# Swapping residues in a minibinder for dihydrofolate reductase

The target is dihydrofolate reductase from an unclassified Paenibacillus.

Target sequence: MITMIACMDRDRLIGRGNDLPWKLPEDMSYFKERTMGKTVLMGRKTFESFGSRPLKNRRNVILTRDAGFTPEGAETVHSLDEALQLEPAGEELMVIGGEQIYELLLPHADCLLLTEIDASFGGGDAFFPSFREEEWRLADSYPGKGDEKLGVAYRFNRYERVKD

Starting minibinder: MSLKEAFEKVRDEVDFLSEEVLKKFIAELLSDPNPKESIREAFRRMGLSRELAEELVEAYEKEKASQ

Backbone model:
């Protein structure tokens, strides 16, 4: 099962240079909870955004065309086919970004875990790919508890691919 | 425990944040009118232990008192 996980604003913004316009403690907890103990697949930029340190207690795999990239404590794959072979039997492969990796894996994903912020921040340089409404069913949705500093509403949404 | 050491313990628990992003987040909490309560509440919502929040608060207070 391939699951993509992201936090995005109304315009699907997921990144803005070296900063994010939001810091959501509840989403930080959600991300950790949903990825812990699983195989996580990411691009090189996303790995570098963690300070080039593997996420603890998760199998870290980086999809990159650079055959010379040998990250300490993480594995590399160099093609979509290799990435698709990572899918563990009866377990989730968690796709955690960035934009290029989401775009590549979206056609193969079974589930989307999207924290959707009801605001538009602007000024972004990375976005979650648009996806077709007829291909995805909103299977679960619940509101976040809110964040007084940011003053915005957000929801934890789970989309499942429509098989029929 | 120094503030630097406490920060590194927090960083180990939220390893999906870059050092720079985490530093900004902690700095914002410390700038609140009641920074101790802000840190305790944020850590609770992040699923971090009460003990870790207290360690960071104590380190901050110790650092502030030495300046």
């Amino acid at each position: 099962m391939i699951t993509m996980i992201a936090c995005m604003d109304r315009d699907r913004l997921i990144g803005r240079g070296n900063d994010l316009p939001w810091k959501l403690p509840e989403d930080m907890s959600y991300f950790k909870e949903r990825t812990m103990g699983k195989t996580v697949l990411m691009g090189r930029k996303t790995f570098e955004s963690f300070g080039s340190r593997p996420l603890k207690n998760r199998r870290n795999v980086i999809l990159t065309r650079d055959a010379g990239f040998t990250p300490e404590g993480a594995e590399t794959v160099h093609s979509l086919d290799e990435a698709l072979q990572l899918e563990p039997a009866g377990e989730e492969l968690m796709v955690i970004g960035g934009e290029q990796i989401y775009e590549l894996l979206l056609p193969h994903a079974d589930c989307l875990l999207l924290t959707e912020i009801d605001a538009s921040f602007g000024g972004g340089d990375a976005f979650f790919p648009s996806f077709r409404e007829e291909e995805w069913r909103l299977a679960d949705s619940y509101p976040g508890k809110g964040d007084e500093k940011l003053g915005v509403a957000y929801r934890f949404n789970r989309y499942e691919r429509v098989k029929d | 425990m120094s503030l630097k050491e406490a920060f590194e313990k927090v960083r180990d628990e939220v390893d999906f944040l870059s050092e720079e992003v985490l530093k900004k987040f902690i700095a914002e909490l410390l700038s609140d009118p009641n920074p101790k309560e802000s840190i305790r509440e944020a850590f609770r919502r992040m699923g971090l232990s009460r003990e870790l929040a207290e360690e960071l608060v104590e380190a901050y207070e110790k650092e502030k008192a030495s300046q």

All structures and binding changes here are computed from modelled interfaces, not measured.

## Trial 1

If Glu13Ser/Phe16Ile were made in the binder, would predicted binding suffer?

Result: Yes, and the starting design remains the baseline. Glu13, in helix 1, forms a salt bridge and a backbone hydrogen bond with target Lys32. Phe16, in the following loop, rests against target Met28, Phe31, Lys32 and Phe50. The variant cannot be placed reliably, so lost charge pairing and shorter hydrophobic reach are only possible causes.

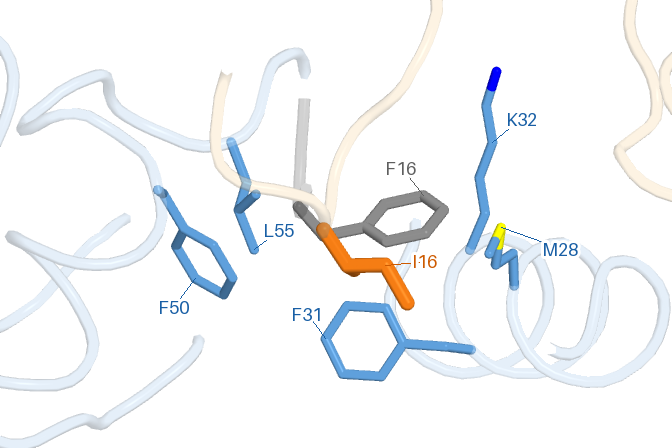
Phe16Ile, old side chain gray and new orange, with target Met28, Phe31, Lys32 and Phe50 in blue. Each close-up shows one of several predicted models, with close polar atoms joined by dashes; a bond that most other predictions lack is treated as absent in the text.

## Trial 2

Is the target expected to be bound less tightly after Leu29Trp?

Result: Yes, less tightly. Leu29, in helix 2, only grazes target Lys149, and the variant's position is uncertain. Such a slight contact does not explain the loss; the swap may disturb the binder's own packing.

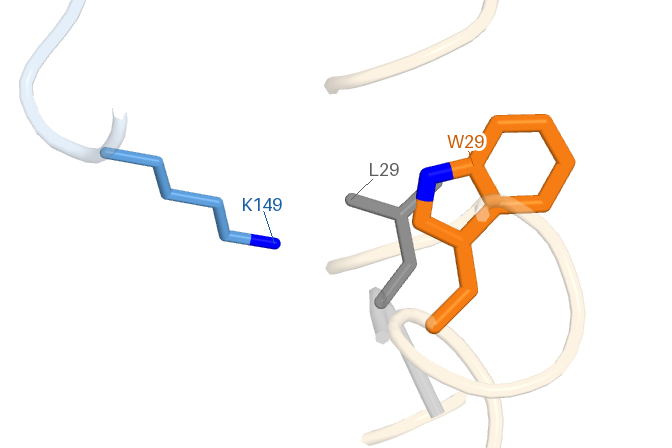
Leu29Trp beside target Lys149.

## Trial 3

Does Asp12Glu/Lys24Tyr improve predicted binding?

Result: No, it worsens it. Asp12 in helix 1 pairs with target Arg53, and Lys24 in helix 2 with target Asp19. Glutamate keeps its charge while tyrosine cannot form a salt bridge, but no dependable arrangement emerges and neither swap can be singled out.

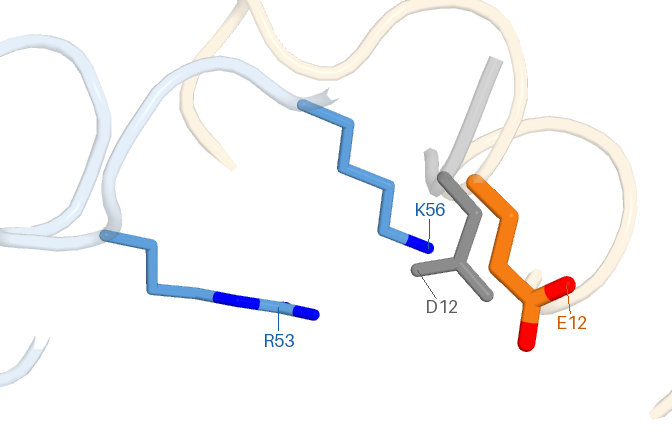
Asp12Glu near target Arg53 and Lys56.

## Trial 4

Is predicted binding gained or reduced with Glu28Asn/Asp32Lys?

Result: Greatly reduced. Glu28, in helix 2, forms a salt bridge with target Lys23 and a backbone hydrogen bond with target Lys149, which also pairs with the binder's loop residue Asp32. Neutralizing one acid and reversing the other plausibly suits these lysines poorly, though the variant's placement is unresolved.

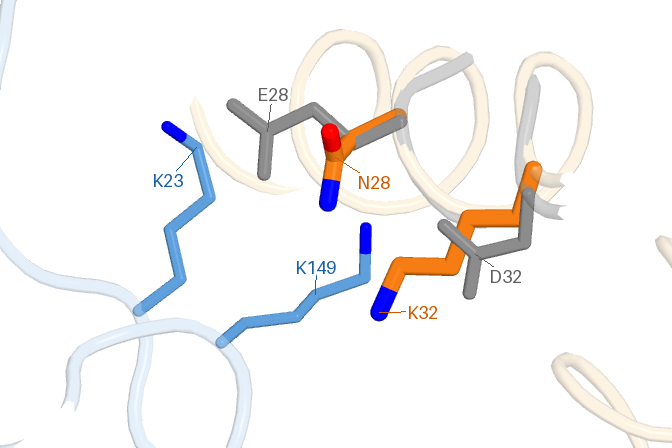
Glu28Asn/Asp32Lys laid onto the earlier design's pose, with target Lys23 and Lys149.

## Trial 5

Claim: Phe16Ala/Leu29Gly is a better predicted binder than the baseline. Agree or disagree?

Result: Disagree; it is far worse, with no trustworthy model of the complex. Alanine removes the ring that covers the target's hydrophobic patch of Met28, Phe31 and Phe50, while glycine may loosen the binder's helix 2. Either could contribute.

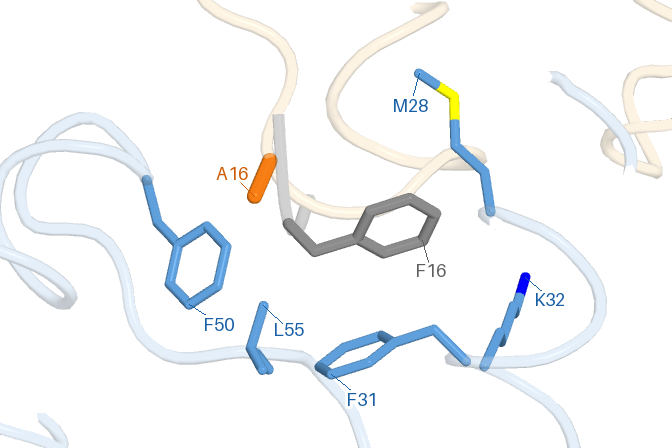
Phe16Ala facing target Met28, Phe31, Lys32 and Phe50.

## Trial 6

If Leu17Arg/Phe25Glu were made, would modelled binding suffer?

Result: Yes, severely. Loop residue Leu17 lies against target Met28, and Phe25 in helix 2 against target Lys23 and Pro25. Both swaps put a charge where a nonpolar side chain provides packing, a likely cost, although the variant's contacts cannot be established.

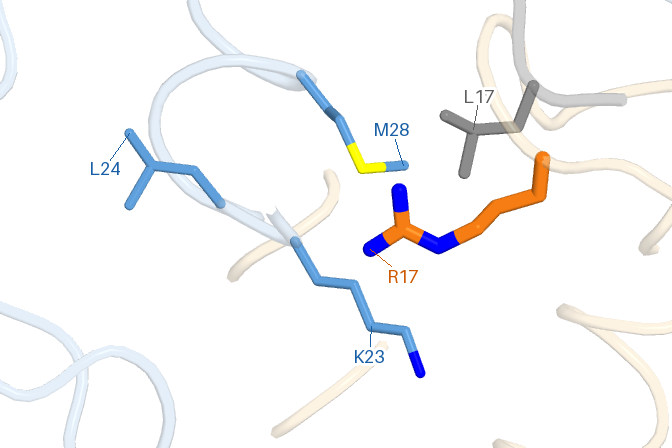
Leu17Arg near target Lys23, Leu24 and Met28.

## Trial 7

Is the target expected to be bound less tightly after Phe25Tyr/Arg45Asp?

Result: No, more tightly, and this becomes the baseline. Tyr25 keeps the ring's contact with target Lys23 but not Pro25. In helix 3, Arg45 has salt bridges to target Glu26 and Asp147 and hydrogen bonds to Tyr154 and the Gly146 backbone. Asp45 trades these for packing against target Pro25 and Lys145 and a salt bridge with that lysine. Binder Asp12 also loses its bridge to target Arg53.

Fewer polar contacts can thus accompany a better prediction, though the two swaps' contributions cannot be separated.

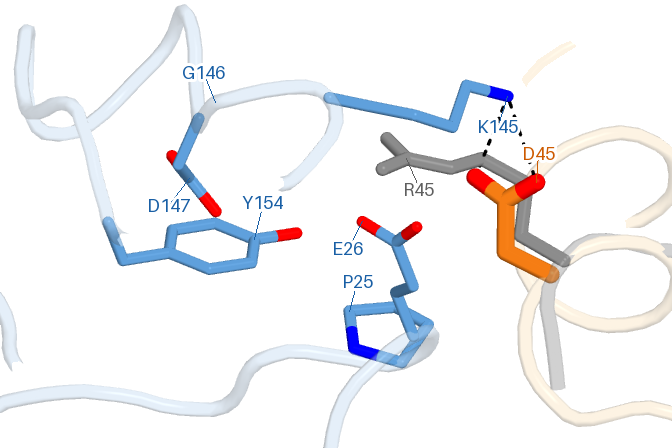
Arg45Asp among target Pro25, Glu26, Lys145, Gly146, Asp147 and Tyr154.

## Trial 8

Does Asp15Tyr/Val21Thr improve predicted binding?

Result: No, it falls sharply. Loop residue Asp15 touches target Leu55, hydrogen-bonds to the Lys56 backbone and pairs with Arg58. Val21, in helix 2, only brushes target Asn18, Asp19 and Lys23. Replacing a well-connected acid with a bulky neutral ring is a plausible cause, but the swaps come together and the variant has no reliable placement.

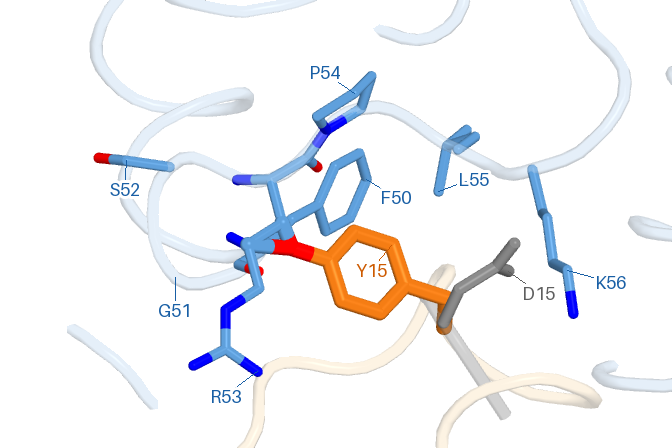
Asp15Tyr beside the target stretch from Phe50 to Lys56.

## Trial 9

Is predicted binding gained or reduced with Phe16Met?

Result: Gained, and the swap joins the baseline. Phe16 contacts target Met28, Phe31 and Phe50; Met16 keeps the first two. The contacts alone do not explain the gain, but a flexible hydrophobic chain may fit this patch more comfortably than a rigid ring.

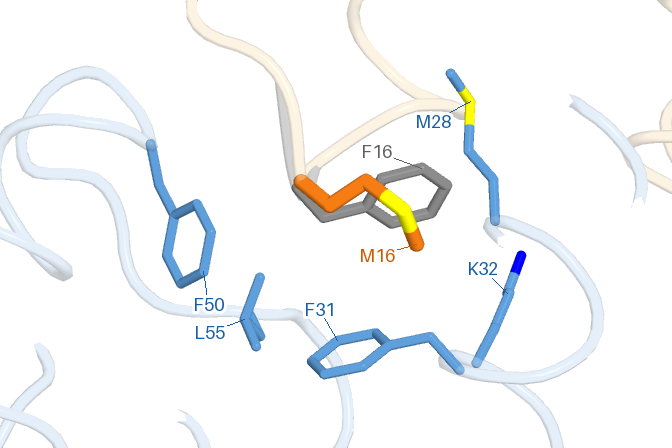
Phe16Met with target Met28, Phe31 and Phe50.

## Trial 10

Claim: Glu19Lys/Val21Gln is a better predicted binder than the baseline. Agree or disagree?

Result: Disagree; it is about equal, and is not kept. Position 19, in helix 2, has no lasting target contact with either charge. Gln21 turns a glancing contact into a hydrogen bond to the target's Asn18 backbone. Elsewhere, binder Glu13 gains a backbone hydrogen bond with target Lys32, while binder Asp15 loses its bond to target Lys56. These changes may cancel.

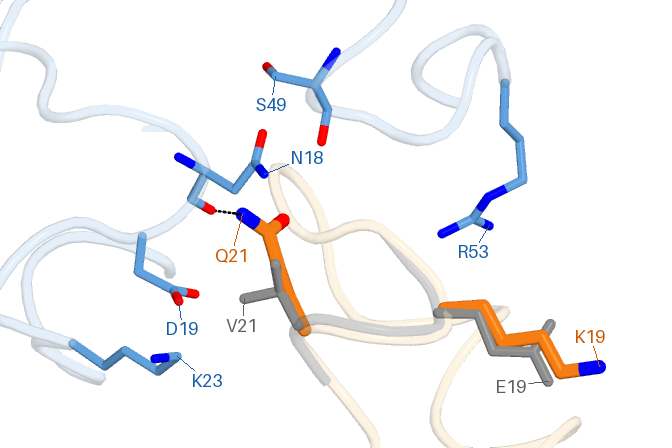
Glu19Lys/Val21Gln with target Asn18, Asp19 and Lys23.

## Trial 11

If Ser18Asn were made, would predicted binding suffer?

Result: Yes. Loop residue Ser18 lightly touches target Ser49, Phe50 and Gly51. Asn18 hydrogen-bonds to the Ser49 backbone, and binder Arg11 gains packing against target Arg53. These additions do not account for the decline; perhaps the loop accommodates a smaller residue more easily.

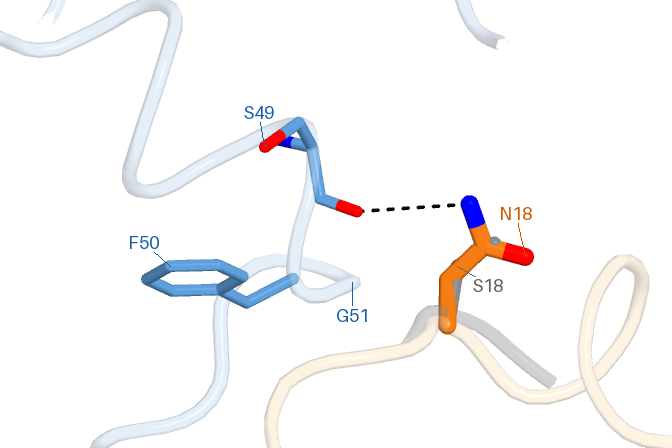
Ser18Asn beside target Ser49, Phe50 and Gly51.

## Trial 12

Is the target expected to be bound less tightly after Met16His/Lys24Gln?

Result: Yes, less tightly. His16 retains target Met28 and Phe31 and adds Phe50, but brings a polar ring to a hydrophobic patch. Gln24 gives up the salt bridge to target Asp19, only skimming it and Lys23. Either could outweigh the gains elsewhere: binder Arg11 packs against target Arg53, and binder Asp12 pairs with Arg53 and Lys56, though it loses a backbone hydrogen bond with the latter.

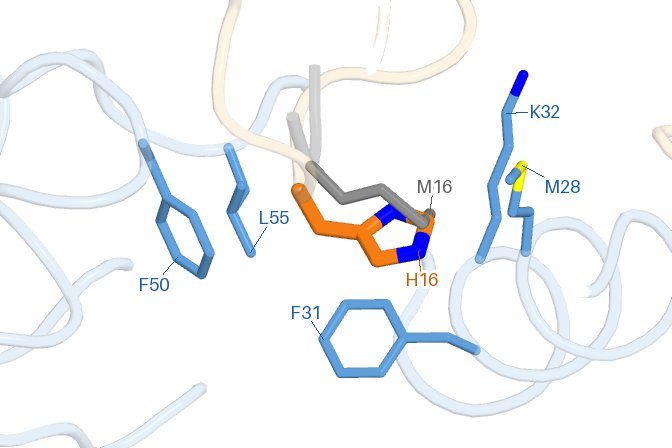
Met16His facing target Met28, Phe31 and Phe50.

## Trial 13

Does Glu13Lys improve predicted binding?

Result: No, it is much worse. Glu13 makes only slight contact with target Lys32 in this baseline. Lys13 forms a backbone hydrogen bond there, and binder Val14 gains contact with target Met28. However, binder Asp12 loses its backbone bond with target Lys56, and binder Asp45 its packing against target Lys145. A positive charge near the target's Lys32 may unsettle the wider interface.

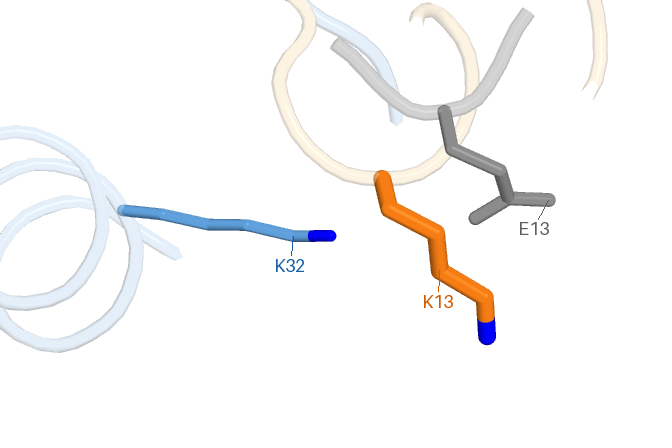
Glu13Lys next to target Lys32.

## Trial 14

Is predicted binding gained or reduced with Arg11Tyr/Asp15Glu?

Result: Gained, and both swaps enter the baseline. Arg11, in helix 1, holds a positive charge close to target Arg53. Tyr11 instead packs against that arginine and hydrogen-bonds with it, including through the backbone, which probably suits it better. Glu15 preserves aspartate's contacts with target Leu55, Lys56 and Arg58, and binder Glu28 gains a backbone hydrogen bond with target Lys149. The credit belongs to the pair.

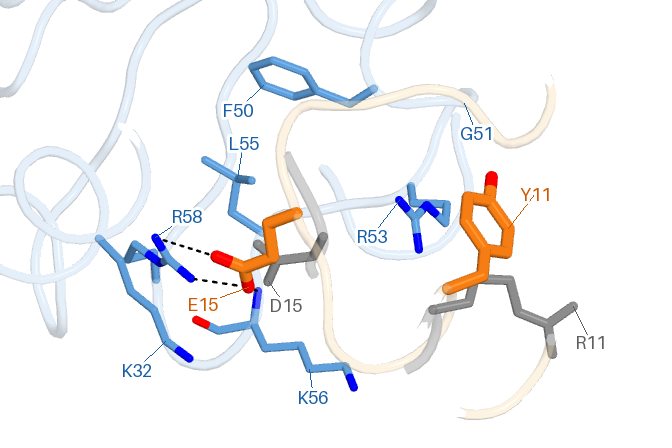
Arg11Tyr/Asp15Glu with target Arg53, Leu55, Lys56 and Arg58.

## Trial 15

Claim: Glu15Asp/Leu29Lys is a better predicted binder than the baseline. Agree or disagree?

Result: Disagree; it is far worse. Asp15 keeps target Leu55 and Arg58 and adds Lys32, but loses the hydrogen bond to the Lys56 backbone. Neither Leu29 nor Lys29 steadily touches the target. Binder Glu28 loses its bond with target Lys149, while binder Glu13 gains links to target Lys32 and Lys56, and binder Val21 to target Lys23.

Earlier baselines tolerate Asp15, so suspicion falls on disturbed packing around position 29, though this pair cannot prove it.

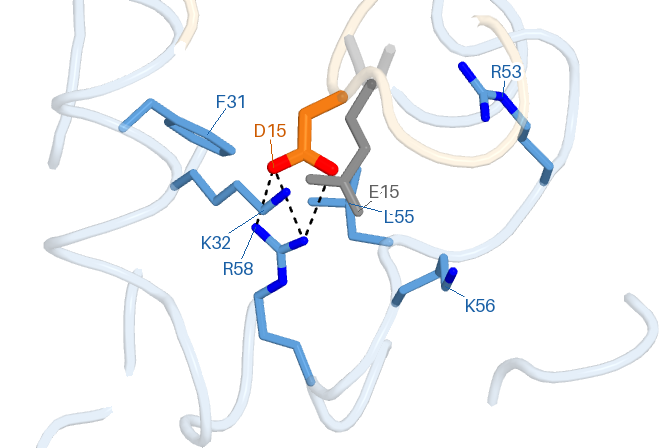
Glu15Asp with target Lys32, Leu55, Lys56 and Arg58.

## Trial 16

If Glu15Ala/Leu29Val were made, would modelled binding suffer?

Result: Yes, greatly, and the variant's position becomes uncertain. Alanine cannot supply glutamate's salt bridge to target Arg58 or its side-chain hydrogen bonding. Valine replaces a leucine with no persistent target contact, but is less suited to a helix. Both swaps are plausible causes.

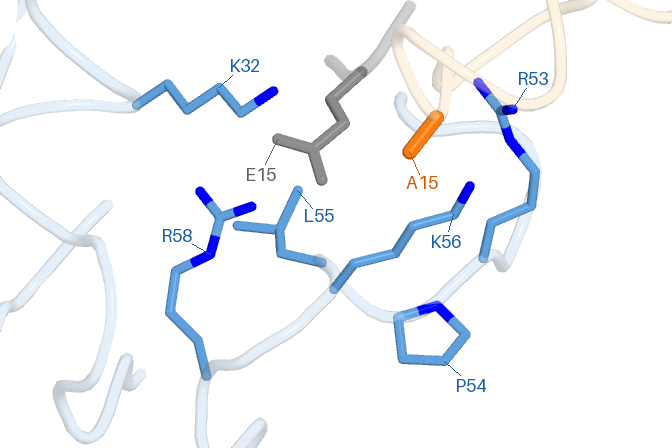
Glu15Ala laid onto the earlier design's pose, near target Leu55, Lys56 and Arg58.

## Trial 17

Is the target expected to be bound less tightly after Asp12Met?

Result: No, about equally tightly, and the baseline stays. Asp12 has both a salt bridge and a backbone hydrogen bond with target Lys56. Met12 keeps only the backbone bond, suggesting that this charge pair adds little.

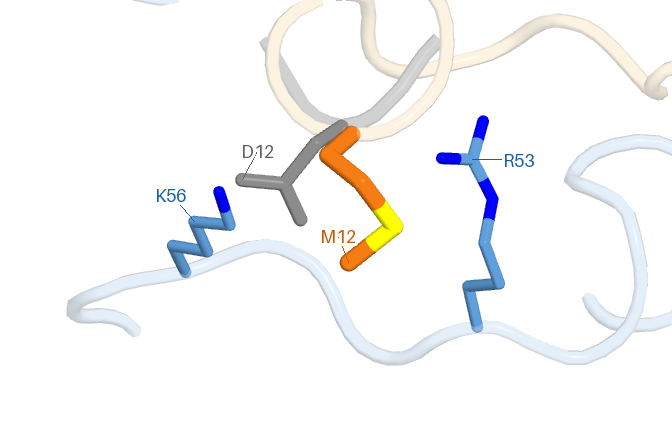
Asp12Met near target Arg53 and Lys56.

## Trial 18

Does Met16Pro improve predicted binding?

Result: No, it weakens it. In this baseline Met16 reaches target Met28, Phe31 and Phe50, whereas Pro16 misses Phe31. Proline's short ring probably covers the patch less well and may constrain the binder's loop.

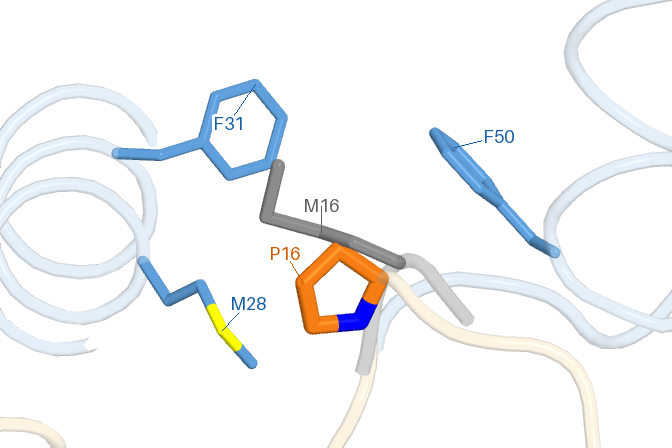
Met16Pro with target Met28, Phe31 and Phe50.

## What the predictions favor

The best design comes from trial 14 and carries Arg11Tyr/Asp15Glu/Phe16Met/Phe25Tyr/Arg45Asp. Its predicted binding is far better than the starting design's, and its interface is modelled with confidence.

Final sequence: MSLKEAFEKVYDEVEMLSEEVLKKYIAELLSDPNPKESIREAFRDMGLSRELAEELVEAYEKEKASQ

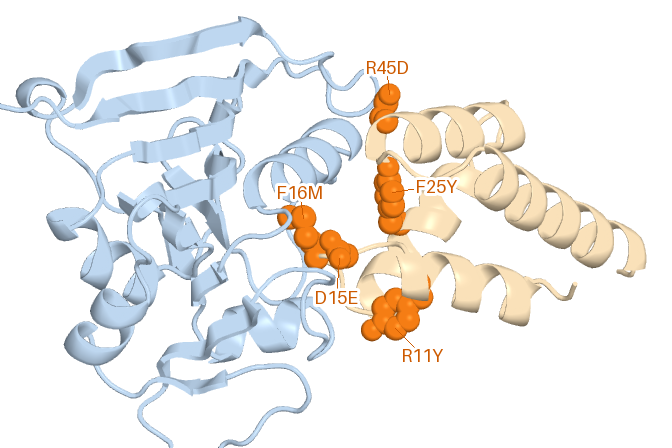
The whole final complex, target pale blue and binder pale orange, with side chains that differ from the start as orange spheres.

The predictions favor hydrophobic cover for the target's Met28, Phe31, Phe50 and Pro25. Methionine does best among the residues tried at binder position 16, supported by Leu17 against target Met28 and Met46 against target Pro25 and Met28. An aromatic ring at binder position 25 lies against target Lys23.

Around this core, the favored design offers acids to the target's basic residues: Glu15 to Arg58, Asp32 to Lys149 and Asp45 to Lys145. Neutral Tyr11 meets target Arg53, and binder Lys24 pairs with target Asp19. Most of these preferences rest on paired swaps, so their individual worth is uncertain. The charge at binder position 12 appears dispensable.

The predictions argue against lysine at binder position 13, asparagine at 18 and proline at 16 and, less certainly, against charges at 17 and 25 or removing the acids at 15, 28 and 32. They also favor keeping Leu29: it hardly meets the target, yet every variant that replaces it fares worse.